# Nanobody substitutions against a Yangvirus tail assembly chaperone

The target is the tail assembly chaperone of an unclassified Yangvirus, or possibly one domain of it: MASERYHVLPEGFPITTGAKLLRITEGAVDATVVAAGTPTEMRRLAAKLNAAEESLEKVKALAPEEPST

The starting nanobody, numbered sequentially along its chain, is: EVQLVESGGGLVQPGGSLTLSCAASGFVSGIVIMAWYRQAPGKKRELVAGINFLGNAEYMDSVKGRFTISRDNAKNSVYLQMNSLRAEDTAVYYCATLSVTFRYTLRPEDMDLWGQGTLVTVSS

A model of the two together, with the target as the first chain:
Amino acid sequence: MASERYHVLPEGFPITTGAKLLRITEGAVDATVVAAGTPTEMRRLAAKLNAAEESLEKVKALAPEEPST
Amino acid sequence: EVQLVESGGGLVQPGGSLTLSCAASGFVSGIVIMAWYRQAPGKKRELVAGINFLGNAEYMDSVKGRFTISRDNAKNSVYLQMNSLRAEDTAVYYCATLSVTFRYTLRPEDMDLWGQGTLVTVSS
Repeated sequence: MASERYHVLPEGFPITTGAKLLRITEGAVDATVVAAGTPTEMRRLAAKLNAAEESLEKVKALAPEEPST
Repeated sequence: EVQLVESGGGLVQPGGSLTLSCAASGFVSGIVIMAWYRQAPGKKRELVAGINFLGNAEYMDSVKGRFTISRDNAKNSVYLQMNSLRAEDTAVYYCATLSVTFRYTLRPEDMDLWGQGTLVTVSS
């Protein structure tokens, strides 16, 4: 079961309005842009999504794995 | 303008080692992936190794354990340490980066910047 991590890319100093939110499966090279906006907006969203992933992983660790449908 | 500058190619005997370097000149925002590809005559360009800005790395099977990719984010540089070189490693090696797209992958058609290539010849 793969866990997701969310990273903000305000890469580079001159870009103040072009932040991207990347979803990256733990350990993977590949990434997907899932949102874009200001750095502040993307950092707030990343924090929410990473917190949700942590909560979900804790729930999954307490329950037996279920096959999807 | 951003340029990729490759170095380190050359002629080496089987079993030898080379370090390839690639630097992105200028400030490039959002370099998510840096990678090395190679192309031997008559063959398709193939991924050798890729690394993302978090340091997660992927290698083609035939080079695992022999090659190591690394990056230096402060210098916008990527390196390929090639050990235990074989004749089959003979190719032009290309540095590539990916910084502007919707999905970041290691497919060569997805890369947005390419170096001009550096020749590595492994021959006895």

All structures and binding outcomes here are computed predictions, and none has been measured.

## I33N

The starting design serves as the current lead, and its CDR1 residue I33 rests against target V29. The complex with the binder bearing I33N is predicted to be much looser than with the lead. No reliable binding mode emerges, plausibly because a polar amide is a poor partner for valine.

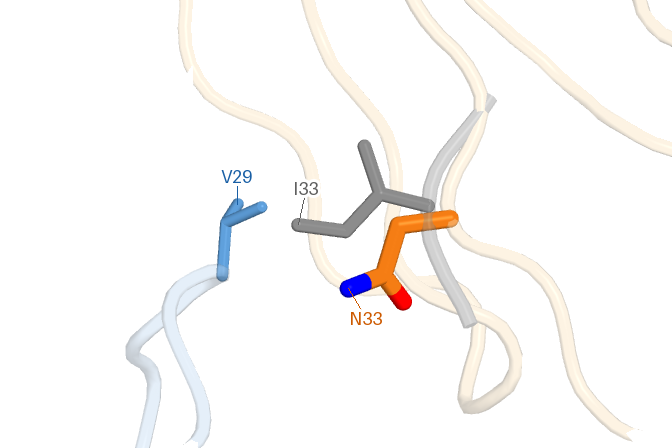
I33N laid onto the earlier design's pose, with the old side chain gray, the new one orange and target V29 blue. Only one of the repeated predictions is pictured each time, with dashes for its possible hydrogen bonds; the text counts only contacts that most of the models share.

## N56Y and Y104L

In CDR2, N56 touches target G27 and A28 and hydrogen-bonds to the A28 backbone. In CDR3, Y104 contacts target L22, A31 and V33, hydrogen-bonds to K20 and pairs backbones with A31. Carrying N56Y and Y104L, the nanobody is expected to be a weaker binder than the current lead. The mutant cannot be placed with confidence. Leucine lacks tyrosine's reach and hydroxyl, which may matter, but the pair does not isolate either substitution.

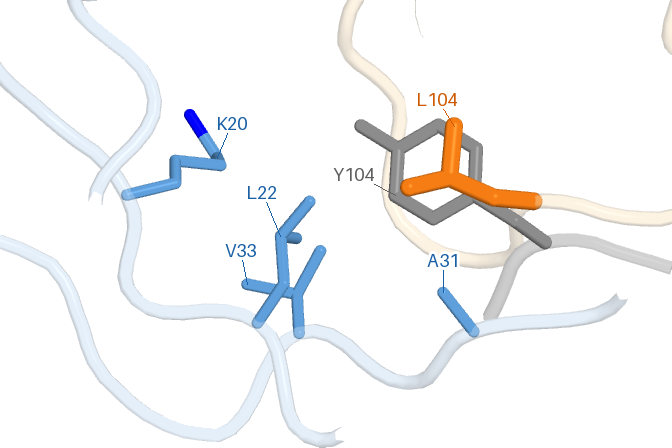
Y104L with target K20, L22, A31 and V33.

## E58K and F102P

E58 in CDR2 only grazes target V29, while F102 in CDR3 shares a backbone hydrogen bond with target V33. If the binder takes on E58K and F102P, its engagement with the target is predicted to be enhanced. Both substitutions carry forward into the current lead.

K58 and P102 make the same contacts as their predecessors, so contacts do not explain the gain. Proline may stiffen the loop in a useful shape, or the charge reversal may help.

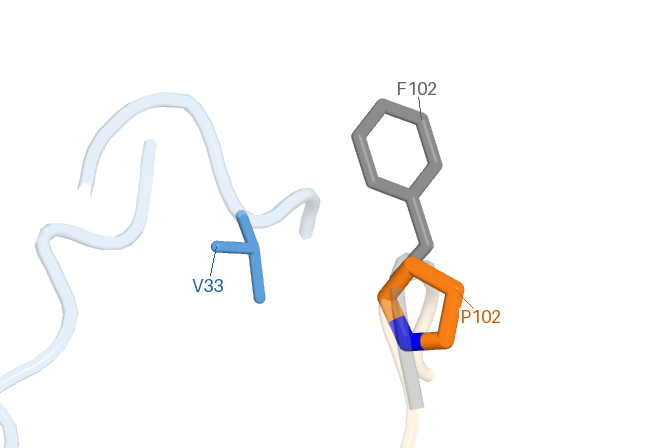
F102P beside target V33.

## I33W and L54F

Binder I33 sits against target V29, and L54 in CDR2 lies on the target's strand residues H7 and I24. With I33W and L54F, the modelled complex is far looser than with the current lead. No dependable pose is predicted. Both positions stay hydrophobic, so excess bulk at one or both is a reasonable suspect.

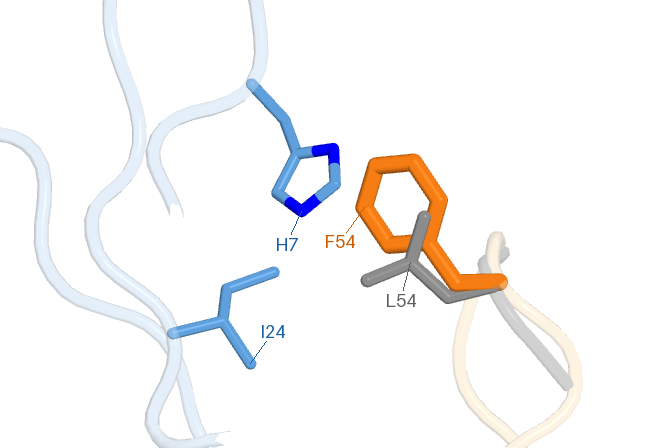
L54F laid onto the earlier design's pose, with target H7 and I24.

## N52S

N52 in CDR2 hydrogen-bonds to the backbone of target loop residues A28 and V29 and also leans on V29. Carrying N52S, the nanobody is predicted to be a much weaker binder than the current lead. It finds no convincing position on the target. Serine can form hydrogen bonds, but is probably too short to replace those of the amide.

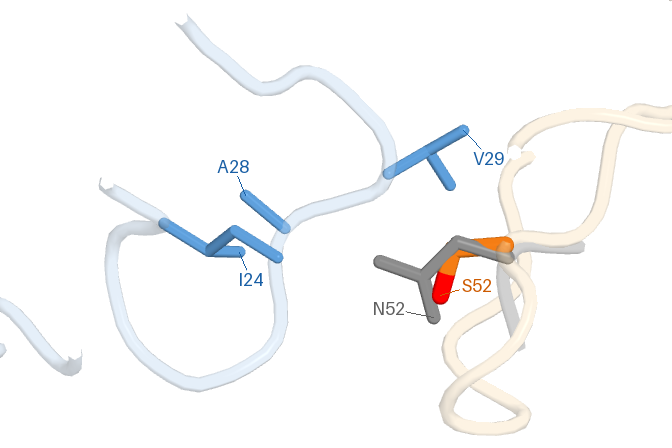
N52S with target I24, A28 and V29.

## S99G

S99 in CDR3 makes only glancing contact with target K20. If the binder takes on S99G, its engagement is expected to be greatly enhanced. This mutant becomes the current lead.

G99 itself just brushes target F13, but the surrounding interface shifts. Binder V2 now meets target F13, binder F27 meets target T16, and the backbone of binder G30 hydrogen-bonds to target K20, while binder V32 leaves target L9. Glycine's small size or backbone freedom may let the neighbouring loops settle more closely on the target.

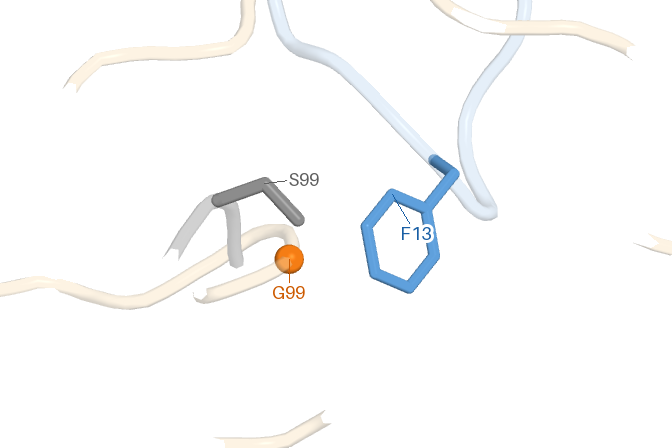
S99G beside target F13.

## G99E and R103L

Binder G99 lightly touches target F13, and R103 in CDR3 forms a salt bridge with target D30 and a hydrogen bond to T32. The complex bearing G99E and R103L is predicted to be much looser than that of the current lead. Its geometry is uncertain. Glutamate adds bulk and charge where there may be little room, and leucine cannot make arginine's polar contacts, so either could be responsible.

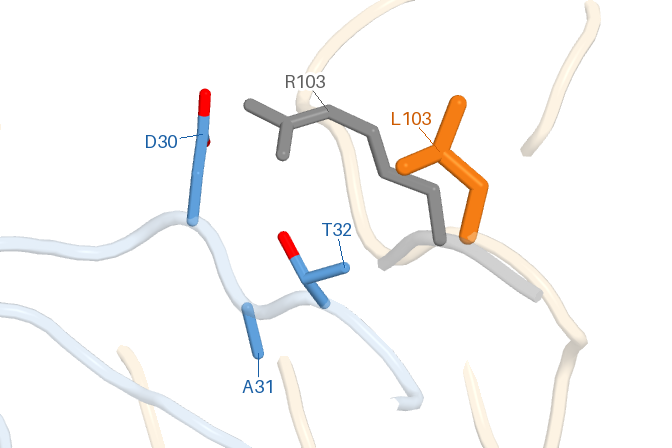
R103L with target D30, A31 and T32.

## G30F and V100L

G30 in CDR1 hydrogen-bonds through its backbone to target K20. V100 in CDR3 lies against target G12, P14 and I15 and pairs backbones with F13. Carrying G30F and V100L, the nanobody is expected to be a weaker binder than the current lead.

F30 contacts target L9 and P10 in place of the K20 bond, and L100 merely skims L9. Binder Y104 also loses its hydrogen bond to K20, while binder F27 and F53 leave target T16 and L9, respectively. A ring at position 30 may displace CDR1, though its effect is not isolated.

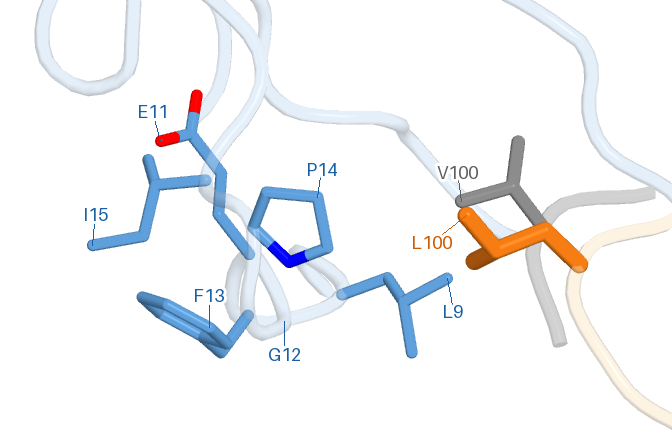
V100L with target L9 and the loop from E11 to I15.

## V100Y and L113F

Binder V100 sits on the target loop from G12 to I15, and L113, late in CDR3, touches target F13. If the binder takes on V100Y and L113F, its engagement is predicted to be preserved. The lead stays unchanged.

Y100 keeps the backbone bond to F13 and contacts target E11, I15 and K20. F113 still meets F13, where binder E1 replaces V2. This loop seems to have room for larger side chains.

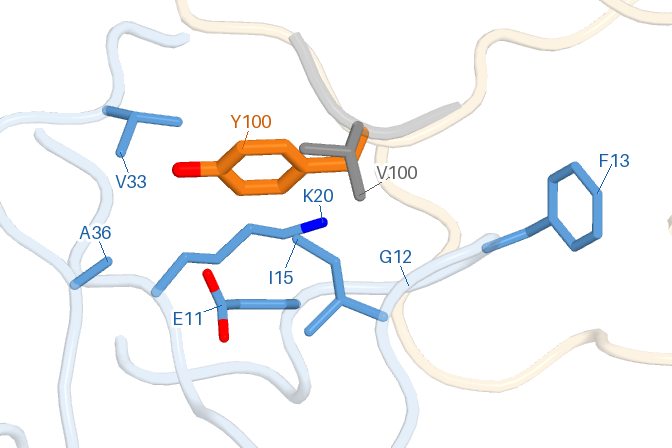
V100Y with target residues including E11, F13, I15 and K20.

## N52M

Binder N52 holds the backbone of target A28 and V29 through hydrogen bonds. With N52M, the modelled complex is far looser than with the current lead. No trustworthy arrangement is found. Methionine offers length without an amide, and alongside the serine result this suggests that the site needs both reach and polar groups.

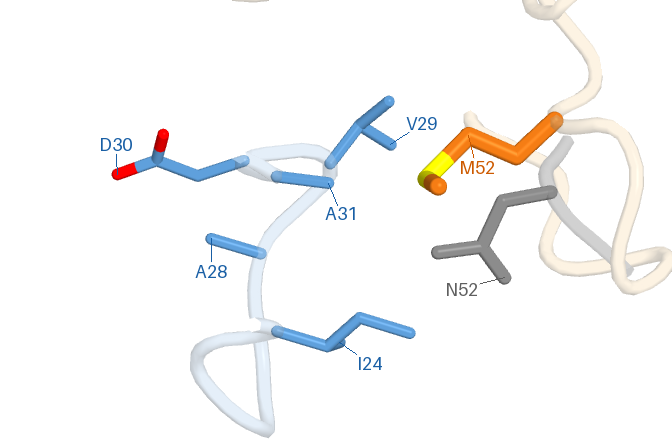
N52M with target I24 and the loop from A28 to A31.

## I31H and R103K

I31 in CDR1 scarcely reaches target L9, whereas binder R103 bonds to target D30 and T32. Carrying I31H and R103K, the nanobody is predicted to be a weaker binder than the current lead.

H31 has no stable contact, and K103 only grazes target A31 and T32. The contacts that binder V2, F27 and G30 gain with S99G also disappear. Lysine's charge alone may not replace arginine's broad guanidinium group, but a disturbed CDR1 could contribute too.

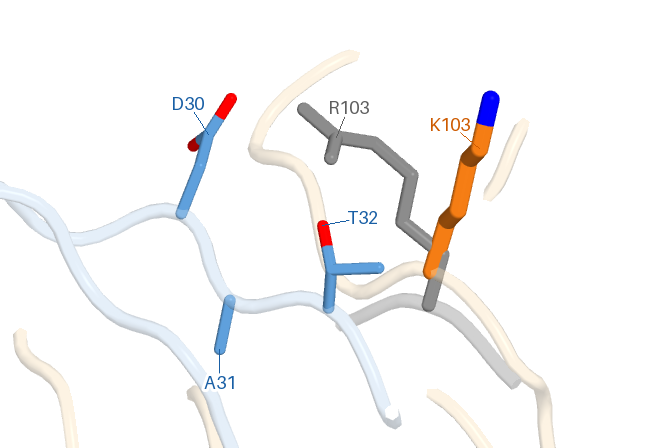
R103K with target D30, A31 and T32.

## V32S and K58G

V32 in CDR1 rests on target L22, and binder K58 is at the fringe of target V29. If the binder takes on V32S and K58G, its engagement is expected to be severely impaired. The mutant has no well-defined pose. Serine may forfeit a hydrophobic contact, while glycine removes a charge and may loosen the binder's own structure; their effects cannot be separated.

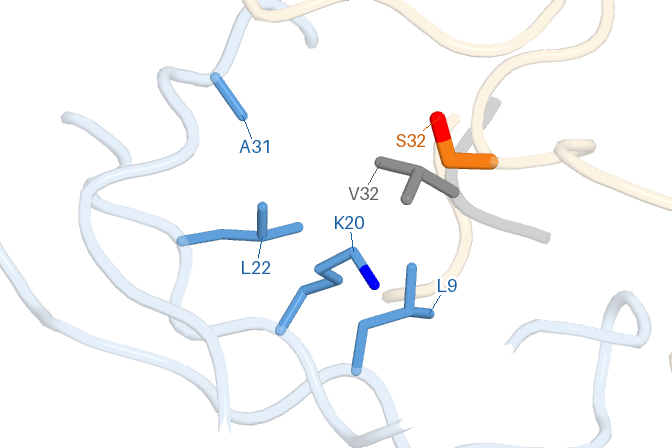
V32S with target L9, K20, L22 and A31.

## G30H and Y104P

Binder G30 and Y104 both hydrogen-bond to target K20, and the tyrosine also covers K20, L22, A31 and V33. The complex bearing G30H and Y104P is predicted to be much looser than that of the current lead.

H30 touches target L9, and P104 retains only its packing and backbone bond with A31. Binder V2 and F27 lose their contacts, V100 trades target G12 for K20, and binder T105 and L106 pick up target D30. Losing the aromatic cover and the K20 hydrogen bonds plausibly outweighs these additions.

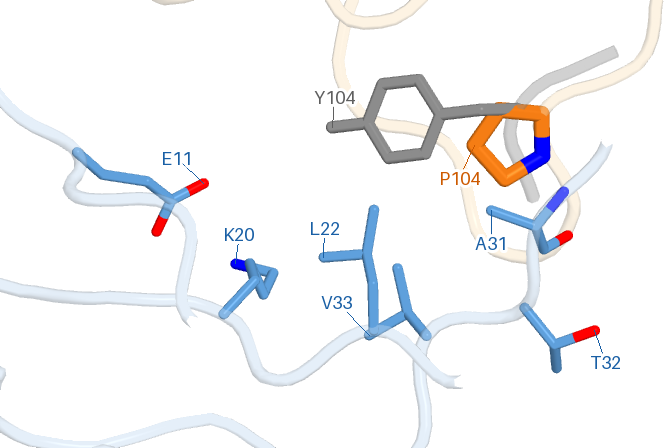
Y104P with target residues including K20, L22, A31 and V33.

## F53Y

F53 in CDR2 spans the target's strand residues H7, L9, L22 and I24. Carrying F53Y, the nanobody is expected to be a weaker binder than the current lead.

Y53 keeps H7 and L9 but leaves L22 and I24. Binder F27 also loses target T16, and binder R103 loses its bond to target T32. The added hydroxyl probably fits poorly in this largely nonpolar patch and shifts the ring.

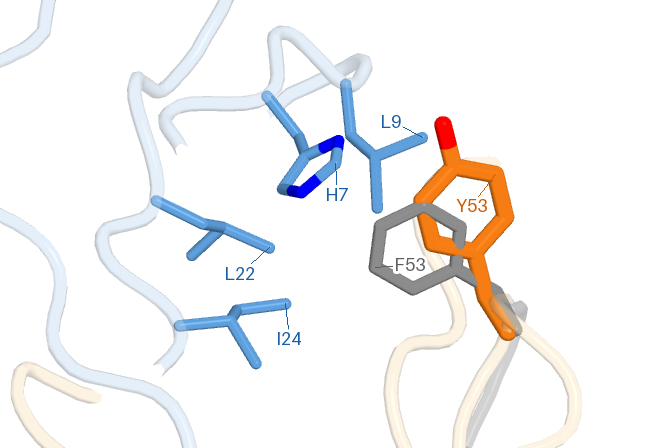
F53Y with target H7, L9, L22 and I24.

## V100S

The side chain of binder V100 contacts target G12, P14 and I15. If the binder takes on V100S, its engagement is predicted to be preserved, and the lead keeps valine. S100 hydrogen-bonds to the backbone of target E11, while binder Y104 stops packing against target K20. The new bond may offset the lost packing, or that packing may contribute little.

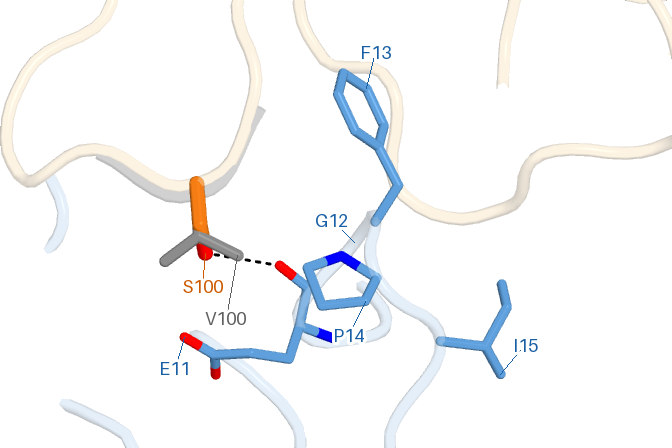
V100S with the target loop from E11 to I15.

## L113I

Binder L113 leans on target F13. With L113I, the modelled complex is about as tight as with the current lead, which is retained. I113 makes no lasting contact, binder V2 leaves F13, and binder V100 loses both target P14 and its backbone bond to F13. These contacts around F13 therefore appear dispensable.

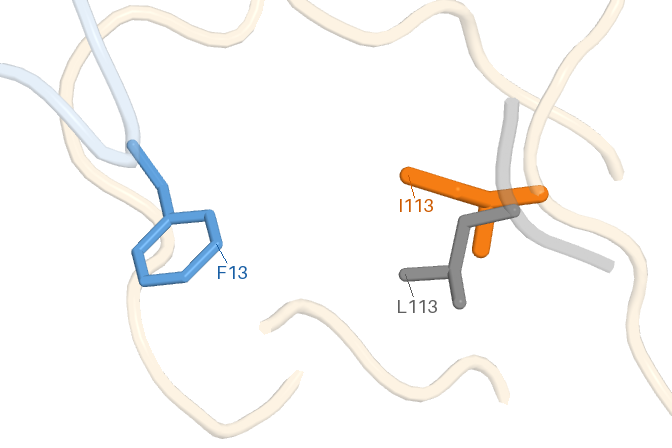
L113I beside target F13.

## R103Y

Binder R103 pairs its positive charge with target D30 and hydrogen-bonds to T32. Carrying R103Y, the nanobody is predicted to be a weaker binder than the current lead. Y103 lies against T32 without either polar interaction, and binder V100 leaves target I15. As a lone substitution, this supports the inference that arginine's polar contacts matter more than its bulk.

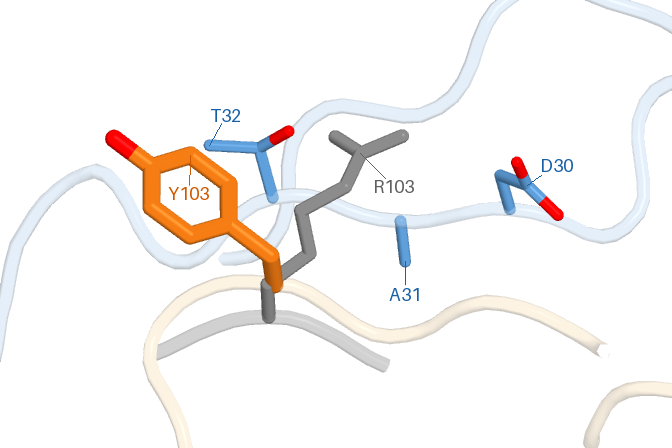
R103Y with target D30, A31 and T32.

## V100M

Binder V100 touches target G12, P14 and I15, with its backbone bonded to F13. If the binder takes on V100M, its engagement is expected to be unchanged, and the lead stands. M100 reaches target E11, K20 and V33 instead, while binder Y104 loses its packing on K20. The flexible side chain seems to exchange one adequate set of contacts for another.

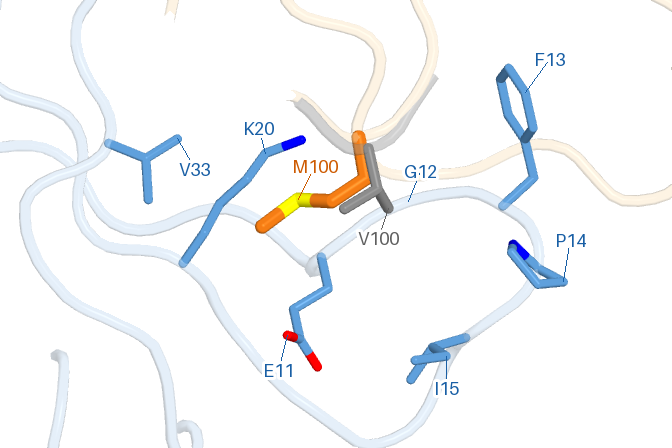
V100M with the target loop from E11 to I15, plus K20 and V33.

## N56Y and V100W

Binder N56 contacts target G27 and A28, bonding to the latter's backbone, and binder V100 sits on the target loop around F13. The complex bearing N56Y and V100W is predicted to be about as tight as that of the current lead, so neither substitution carries forward.

Y56 trades its hydrogen bond for packing across target I24, E26, G27 and A28. W100 touches and hydrogen-bonds to target E11. Binder V2 leaves F13, and Y104 no longer packs against target K20. Unless their effects cancel, both rings are tolerated, which points to Y104L as the likelier liability in the earlier N56Y mutant.

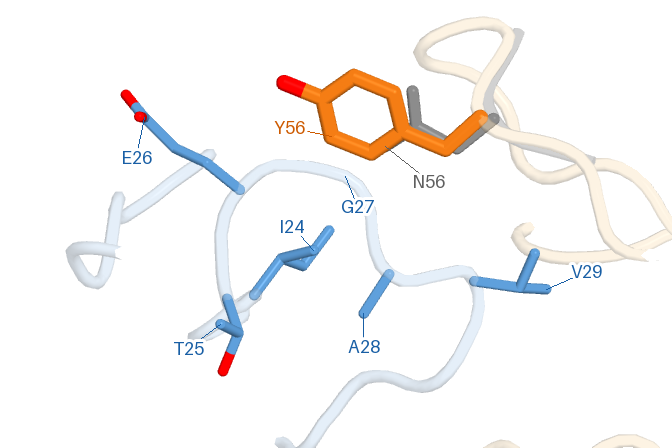
N56Y with target residues I24 through V29.

## The overall best design

The best design carries E58K, S99G and F102P. It is predicted to bind far better than the start, with moderate confidence in its modelled interface.

Its sequence is: EVQLVESGGGLVQPGGSLTLSCAASGFVSGIVIMAWYRQAPGKKRELVAGINFLGNAKYMDSVKGRFTISRDNAKNSVYLQMNSLRAEDTAVYYCATLGVTPRYTLRPEDMDLWGQGTLVTVSS

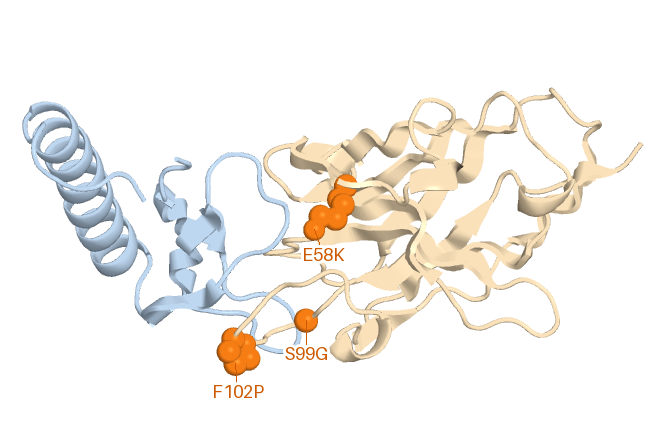
The final complex, with the target pale blue, the binder pale orange and the side chains that differ from the start as orange spheres.

## What this target wants from a binder

The predictions favor a binder that covers the target's hydrophobic strand surface around L9, L22 and I24 while making precise polar contacts from A28 to V33. Single substitutions give the clearest guidance. Binder position 52 favors asparagine for the target's exposed loop backbone, position 53 favors phenylalanine over tyrosine, and position 103 favors arginine facing target D30 and T32. At position 99, glycine appears to help indirectly, by letting other residues reach the target.

Paired substitutions give softer evidence for keeping binder Y104 across target K20, L22, A31 and V33, glycine at 30, and moderately sized aliphatic residues at 32 and 54. Isoleucine at 33, against target V29, has support from both a single and a paired mutant. K58 and P102 are favored together, with neither credited alone.

The predictions disfavor polar groups in the hydrophobic contacts, serine or methionine at 52, and mutants that put rings at 30, 33 or 54 or remove the ring at 104. There is more freedom at position 100, which accepts serine, methionine, tyrosine and tryptophan, and some at 56 and 113, although none of these alternatives improves predicted binding.